# Side-chain edits in a nanobody designed against a GLPGLI family protein

Target, a bacterial GLPGLI family protein: MSRKKTFDDGSYVEWVDRETLKYTSGDFSVLVWVDFEPGLFSGGRIIKASSIKNWDAKPAGSPATIDEDIKQDIINKIQQYYKSFKKKYRVEKSSD

Starting nanobody (VHH): EVQLVESGGGLVQAGGSLRLSCVASGIGPSLNSVAWYRQPPGNERDWVATILGKFPFYADSVKGRFTVSRDNAKNTLYLQMNSLEPEDTATYYCWDMIRKIWGQGTLVTVSS

Predicted starting complex, target first:
């Protein structure tokens, strides 16, 4: 996968399709939605923080809910992912 | 060749404490992908705890009593178990979530 970034802790972010990234850390993973920034001249992405609520894959018996600290860590890693591929981005705000 | 070796199990009275160790050998230093499971006698293996990056994550049944930690210099994952109860009796295993490798386990028996 040419659009994958692995971090020092062994987790990674990869591009799944036009509107979806996948964050993976061991047996845990979550799909993260991204939108295009409106505009004629920019291919910027909006990281849909509201989509980071529950693990999409997880060990049986583990809690489904992603704690706020872990959610923020995932968002930070997605920002690093976009920086490494030289993509413009922002994080969704509550007014979006 | 990759191996996970657990140690620190034993017999302990209810209310007591134990510290388990899981040492990784033949692997690079990525202990962030290793978790603790346990298998009570006659039952399936249940997830207990892991560290996701720098954030510990626990099964509800052990939250507040168990603490997972990591020493990367020693390639070792620890499970500190406090306020042990008889239902914590199980064989405890390390699990490498990337390489899909189990350790051989360490038995913890909690008596009343």
């Amino acid at each position: 996968m040419s659009r994958k970034k692995t971090f020092d802790d062994g987790s990674y972010v990869e591009w799944v399709d036009r509107e979806t990234l996948k964050y993976t850390s061991g047996d845990f993973s979550v799909l993260v939605w991204v939108d295009f920034e409106p505009g004629l001249f920019s291919g910027g992405r909006i990281i849909k923080a509201s989509s980071i609520k529950n693990w999409d894959a997880k060990p049986a018996g583990s809690p489904a809910t992603i704690d706020e600290d872990i959610k923020q860590d995932i968002i930070n890693k997605i920002q690093q992912y976009y920086k490494s591929f030289k993509k413009k981005y922002r994080v969704e705000k509550s007014s979006d | 060749e990759v191996q996970l070796v657990e140690s620190g199990g034993g017999l302990v009275q209810a209310g007591g404490s134990l510290r388990l160790s899981c040492v990784a050998s033949g692997i690079g230093p990525s202990l962030n992908s290793v978790a603790w499971y346990r298998q009570p006698p006659g039952n399936e293996r249940d997830w207990v705890a892991t560290i996701l990056g720098k954030f510990p994550f626990y099964a509800d049944s052990v939250k507040g009593r168990f603490t997972v930690s990591r020493d990367n210099a020693k390639n070792t994952l620890y499970l500190q178990m406090n306020s042990l109860e008889p239902e914590d009796t199980a064989t405890y295993y390390c699990w490498d979530m990337i390489r899909k490798i189990w350790g051989q386990g360490t038995l913890v028996t909690v008596s009343s």

The site spanned the target's loop around D9, a strand-and-loop segment from S25 to F28, loop residues from W55 to D67, and a helix bearing D69, I70 and D73. All structures and binding effects described here were computed, and none was measured. Residues are numbered sequentially along each chain, without an antibody numbering scheme.

In the starting model, the binder's CDR2 supplied much of the nonpolar contact. Its T50, L52 and F57 gathered around target F28, L52 also reached target W55, and F55 and F57 met the helix. Binder framework residue W47 lay against target P59, S62 and P63, while N32 in CDR1 rested on target D9. From CDR3, W95 hydrogen-bonded to target D27, K100 formed a salt bridge with it, and M97 lay across target G26 and D27. This design served as the current lead when editing began.

## Step 1: L52V

The CDR2 edit L52V made predicted binding much weaker. Leucine had rested against target F28 and W55, whereas the valine variant could not be placed reliably on the target. Valine is shorter and branches closer to the backbone, so it may have fitted these aromatic rings poorly. The edit was dropped.

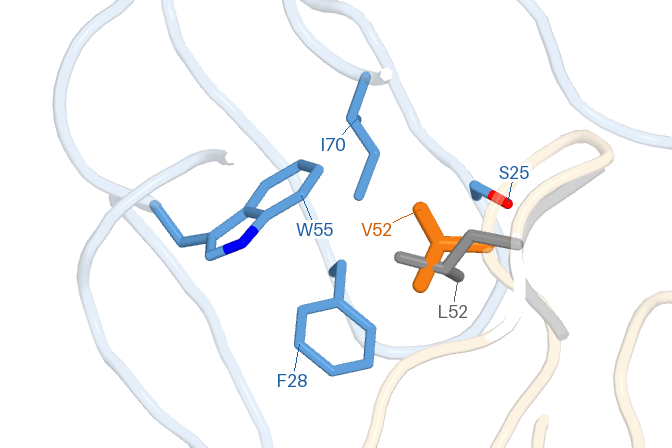
Binder L52V near target F28 and W55, with the old side chain in gray, the new one in orange and target residues in blue. Each close-up shows one of several predicted models, with close polar atoms joined by dashes; some don't hold up in repeat predictions, and the text doesn't count them.

## Step 2: Y58I

Y58I, also in CDR2, produced a predicted gain and became the current lead. Tyrosine and isoleucine both only grazed target P63, but the neighboring binder F57 picked up a contact with target W55. The benefit may therefore have been indirect, arising from how the loop settled.

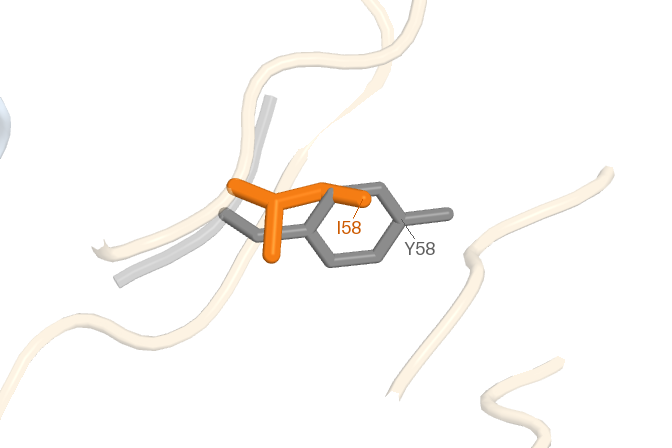
Binder Y58I, with no target residue near enough to be shown.

## Step 3: N32Q, L52Y and P56G

Combining N32Q in CDR1 with L52Y and P56G in CDR2 gave a far poorer predicted binder, which was discarded. In the current lead, N32 met target D9, L52 met target F28 and W55, and P56 brushed target D67 and I70. The variant had no dependable binding pose. Tyrosine could have crowded the leucine's space and glycine could have loosened the loop, but the effects were not separable.

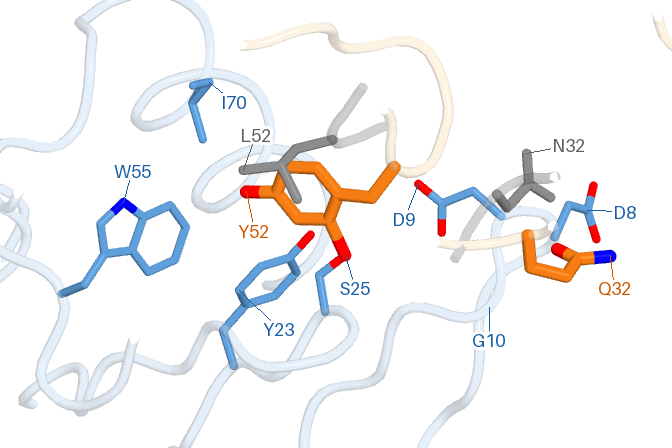
Binder L52Y and N32Q with target residues including D8, D9, S25 and W55.

## Step 4: P29S

Predicted binding was weaker with P29S in CDR1, and the edit was not kept. Neither proline nor serine held a persistent contact with the target, so the contacts did not explain the loss.

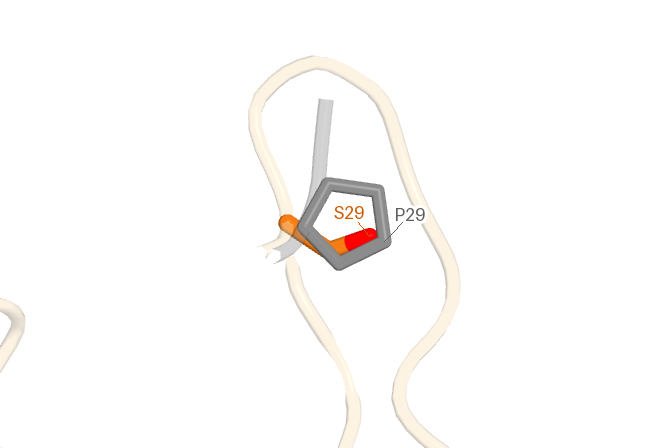
Binder P29S, with no target residue within drawing range.

## Step 5: M97V

M97V in CDR3 was expected to reduce affinity sharply. Methionine had stretched over target G26, D27 and F28, and valine retained G26 and D27 but no longer reached F28. New contacts from binder W47 to target G61 and from binder L52 to target S25 did not compensate. A long, flexible side chain probably followed this surface better than a short, branched one, and M97 was retained.

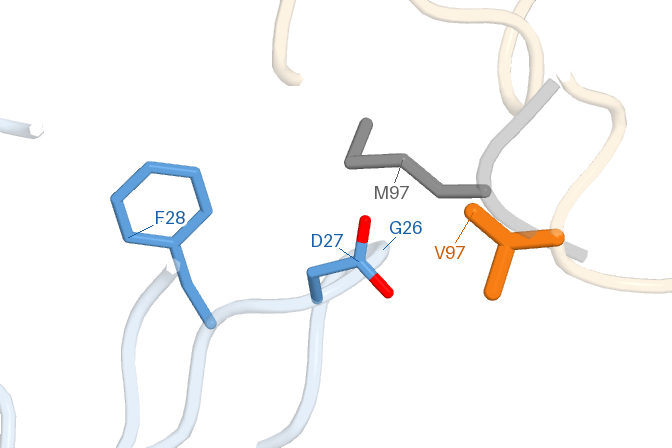
Binder M97V beside target G26, D27 and F28.

## Step 6: F57L

With F57L in CDR2, predicted binding was stronger, and the variant became the current lead. Phenylalanine had touched target F28, W55, P63, D67 and I70, of which leucine kept only F28. Binder W47 and T50 also lost their packing against F28, while W47 gained target G61 and binder L52 gained target S25. The smaller side chain may have let its neighbors seat more comfortably. Here, broader contact had not meant better predicted binding.

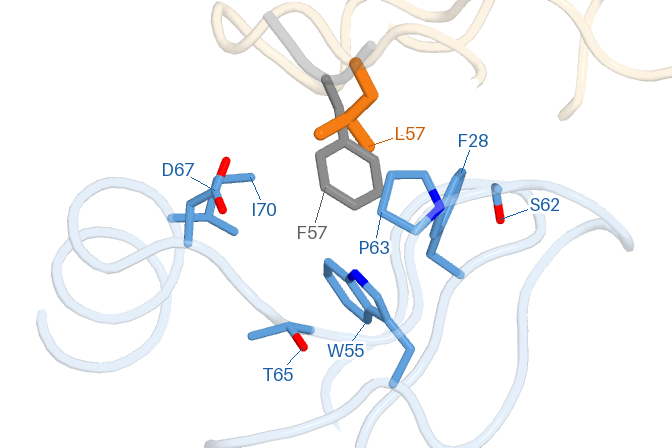
Binder F57L among target residues including F28, W55, P63, D67 and I70.

## Step 7: L52R

L52R led to a large predicted loss and was rejected. The leucine had been nestled against target S25, F28 and W55, but no trustworthy complex emerged with arginine. Although the wider site was acidic, this particular patch was uncharged, and a long, charged side chain was probably hard to accommodate there.

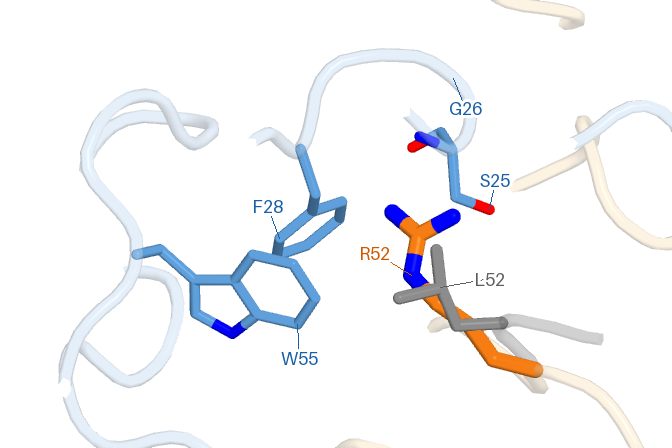
Binder L52R overlaid on the earlier design's pose, near target S25, F28 and W55.

## Step 8: F55L

The variant carrying F55L in CDR2 was a much poorer predicted binder and was set aside. Phenylalanine had lain along the target helix at D69, I70 and D73. Leucine lost D73, and binder L52 also came away from target S25. The broad, flat ring appeared to cover the helix in a way that a smaller hydrophobic group could not.

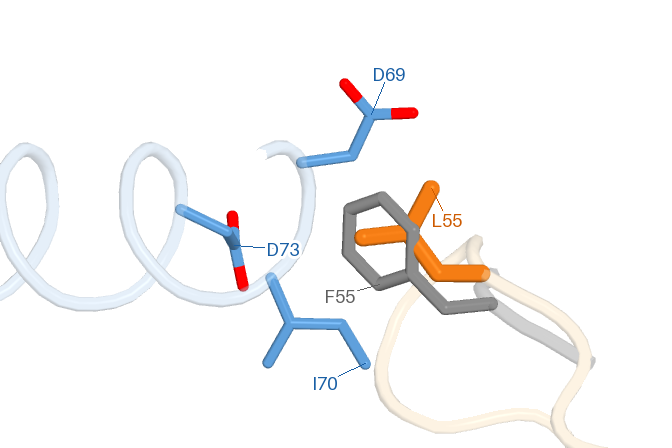
Binder F55L beside target D69, I70 and D73.

## Step 9: S33N, R99N and K100R

S33N in CDR1, made with R99N and K100R in CDR3, left predicted binding essentially unchanged, so the current lead stood. Serine had only skimmed target D9 and G26, whereas asparagine hydrogen-bonded to the backbone of both and pressed against G26. Binder position 99 had no lasting target contact in either form, R100 preserved the salt bridge to target D27, and binder T50 regained target F28. The new hydrogen bonds may merely have replaced bonds to water, or the edits may have offset one another.

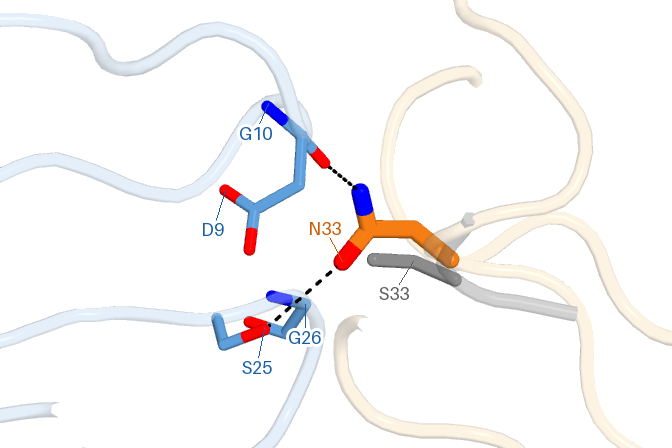
Binder S33N with target D9, G10, S25 and G26.

## Step 10: L52I, F55L and L57G

Together, L52I, F55L and L57G made predicted binding far weaker, and none was adopted. The original CDR2 side chains had covered target S25, F28, W55 and the helix, and without them the binder's placement was uncertain. F55L had already caused a large predicted loss alone, so this step could not show whether isoleucine at 52 or glycine at 57 was tolerable.

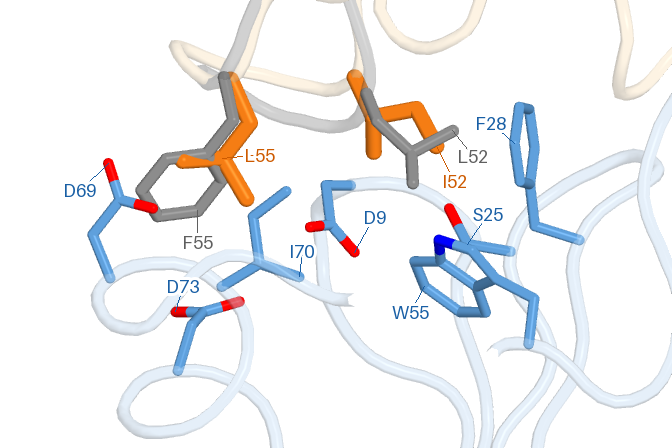
Binder F55L and L52I overlaid on the earlier design's pose, with target residues including F28, W55, I70 and D73.

## Step 11: L52D, F55Y and L57D

A large predicted loss followed L52D, F55Y and L57D, leaving the current lead in place. Both leucines had touched target F28 and the phenylalanine had covered the helix, but the variant yielded no reliable pose. Aspartates would have put negative charge against an aromatic surface on an already acidic site, a plausible penalty. The tyrosine's own effect was unresolved.

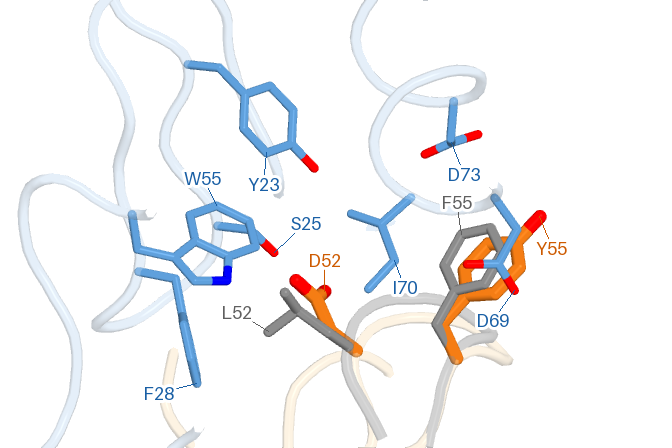
Binder L52D and F55Y overlaid on the earlier design's pose, with target residues including F28, W55, D69 and D73.

## Step 12: P29S, S33L and T50S

The combination of P29S and S33L in CDR1 with T50S in CDR2 was expected to enhance affinity, and all three were carried into the current lead. Where serine had made only glancing contact with target D9 and G26, L33 settled against target G10, S25 and G26. Binder position 29 still lacked a stable contact, position 50 remained at the fringe of target F28, and binder L52 lost target S25.

Glycines leave the backbone exposed, offering a surface that leucine can cover. S33L was thus a plausible source of the gain, especially as P29S alone had been unfavorable, but no variant isolated it.

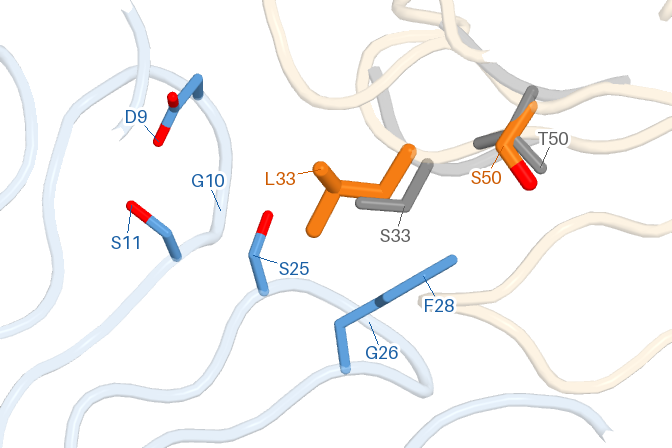
Binder S33L and T50S with target residues including G10, S25, G26 and F28.

## Step 13: S50R, L52K and F55M

Introducing S50R, L52K and F55M into CDR2 gave much weaker predicted binding, and the set was abandoned. S50 had been just within reach of target F28, L52 had lain against target F28 and W55, and binder F55 against the helix. No convincing arrangement was found for the variant. Long cationic side chains near F28 and removal of the ring from the helix could each have contributed.

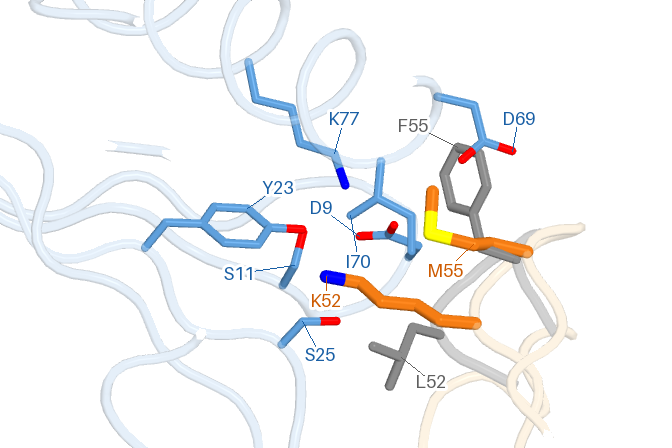
Binder L52K and F55M overlaid on the earlier design's pose, with target residues including S25, D69 and I70.

## Step 14: N32Q

N32Q on its own made no appreciable difference to predicted binding and was not taken forward. Glutamine kept the contact with target D9 and added a hydrogen bond to the backbone of target D8, apparently with little net benefit. This tolerance suggested that the loss in step 3 had come mainly from the CDR2 edits.

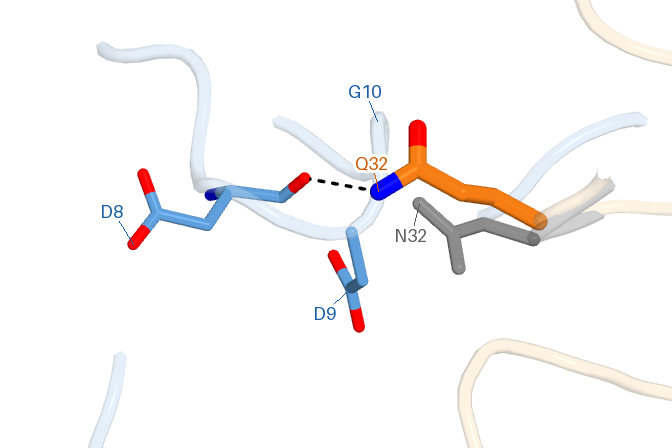
Binder N32Q next to target D8, D9 and G10.

## Step 15: M97R

M97R was expected to reduce affinity greatly, and methionine stayed. Arginine kept the contacts with target G26 and D27 and formed a salt bridge to D27, but binder K100 lost its own bridge to that residue. Gains elsewhere, from binder N32 to the target D8 backbone, W47 to target F28 and L52 to target S25, did not offset the change. Arginine seemed to compete with K100 for the same carboxylate while placing charge where a nonpolar chain fitted better.

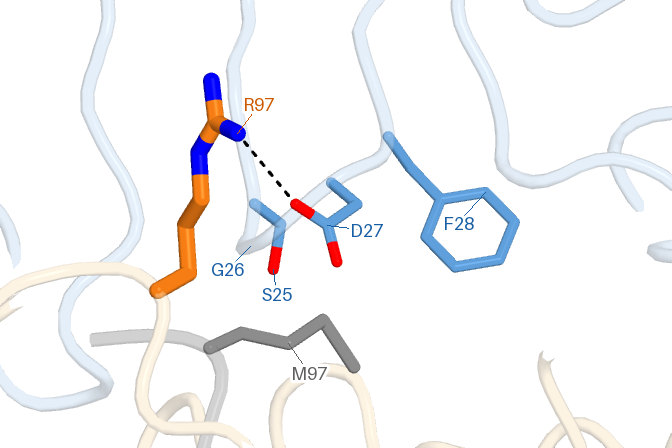
Binder M97R with target S25, G26, D27 and F28.

## Step 16: L57V

Predicted binding stayed about level with L57V, so the current lead kept leucine. Valine exchanged the contact with target F28 for one with target P63. Taken with step 6, this suggested that a modest aliphatic side chain mattered more at binder position 57 than any particular partner.

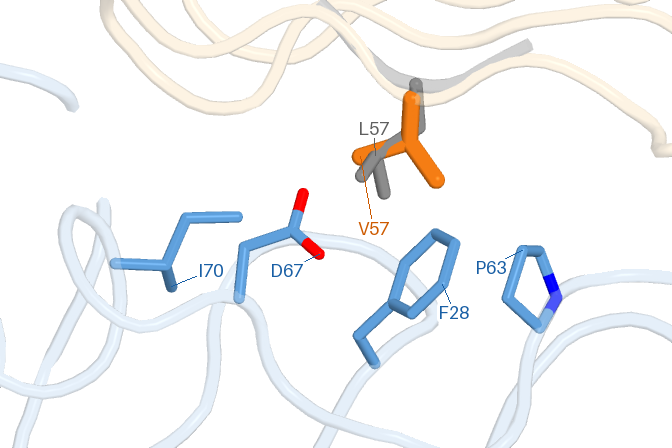
Binder L57V among target F28, P63, D67 and I70.

## Step 17: F55Q

F55Q produced a far poorer predicted binder and was not retained. Like leucine before it, glutamine touched target D69 and I70 but lost D73, and a new contact between binder L52 and target I70 did not make up for it. With both a nonpolar and a polar replacement falling short, the ring's size and shape were the likely requirement.

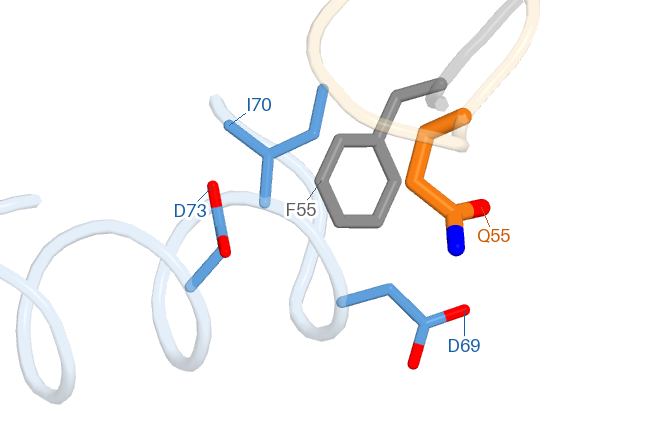
Binder F55Q beside target D69, I70 and D73.

## Step 18: L33V, L52Y and F55Y

L33V, L52Y and F55Y jointly caused a large predicted loss, and the current lead was unchanged. L33 had covered target G10, S25 and G26, L52 had met target F28 and W55, and binder F55 had met the helix. The variant could not be positioned with confidence. Every variant altering position 52 had behaved this way, which made L52Y a suspect, although the other edits were not tested alone.

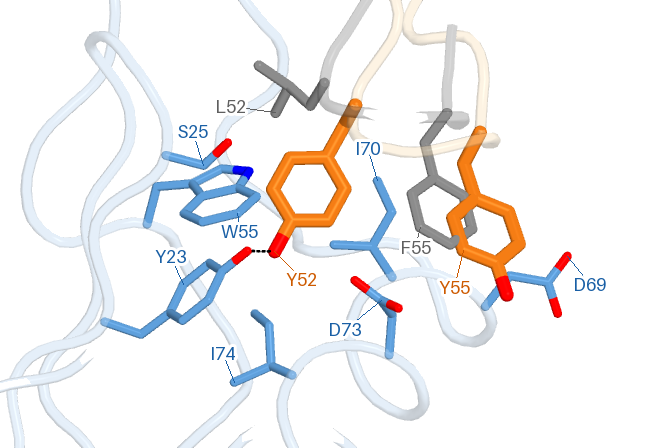
Binder L52Y and F55Y with target residues including S25, W55, D69, I70 and D73.

## The resulting design

The best design overall came from step 12 and carried P29S, S33L, T50S, F57L and Y58I. Its predicted binding was much stronger than that of the starting nanobody, and its interface was modelled with confidence.

Final sequence: EVQLVESGGGLVQAGGSLRLSCVASGIGSSLNLVAWYRQPPGNERDWVASILGKFPLIADSVKGRFTVSRDNAKNTLYLQMNSLEPEDTATYYCWDMIRKIWGQGTLVTVSS

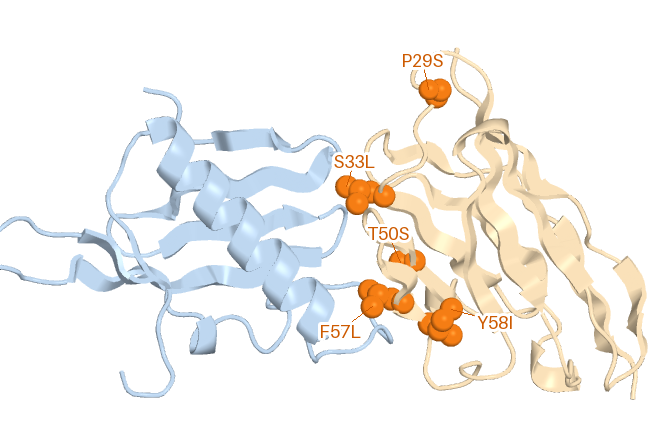
The whole final complex, with the target in pale blue, the binder in pale orange and side chains that differ from the start as orange spheres.

## What this target wants from a binder

The predictions favored closely fitted nonpolar side chains, despite the site's many aspartates. Binder positions 52, 55 and 97 were the most sensitive: leucine against target F28 and W55, phenylalanine along target D69, I70 and D73, and methionine over target G26 and D27. At binder position 57, leucine was preferred to phenylalanine, and valine served about as well as leucine. Isoleucine was favored over tyrosine at 58, and leucine at 33, covering target G10, S25 and G26, belonged to a favorable combination.

Target D27 was served by a hydrogen bond from binder W95 and a salt bridge from position 100, which either lysine or arginine could form. Binder W47 covered the target loop from P59 to P63. Neither tryptophan was edited, so their importance remained untested.

The predictions argued against shortening or charging binder positions 52 and 97, removing the ring at 55, and adding a rival cation beside target D27. Extra hydrogen bonds to the target backbone from binder positions 32 and 33 came with no evident predicted gain, and fit appeared to matter more than the amount of contact.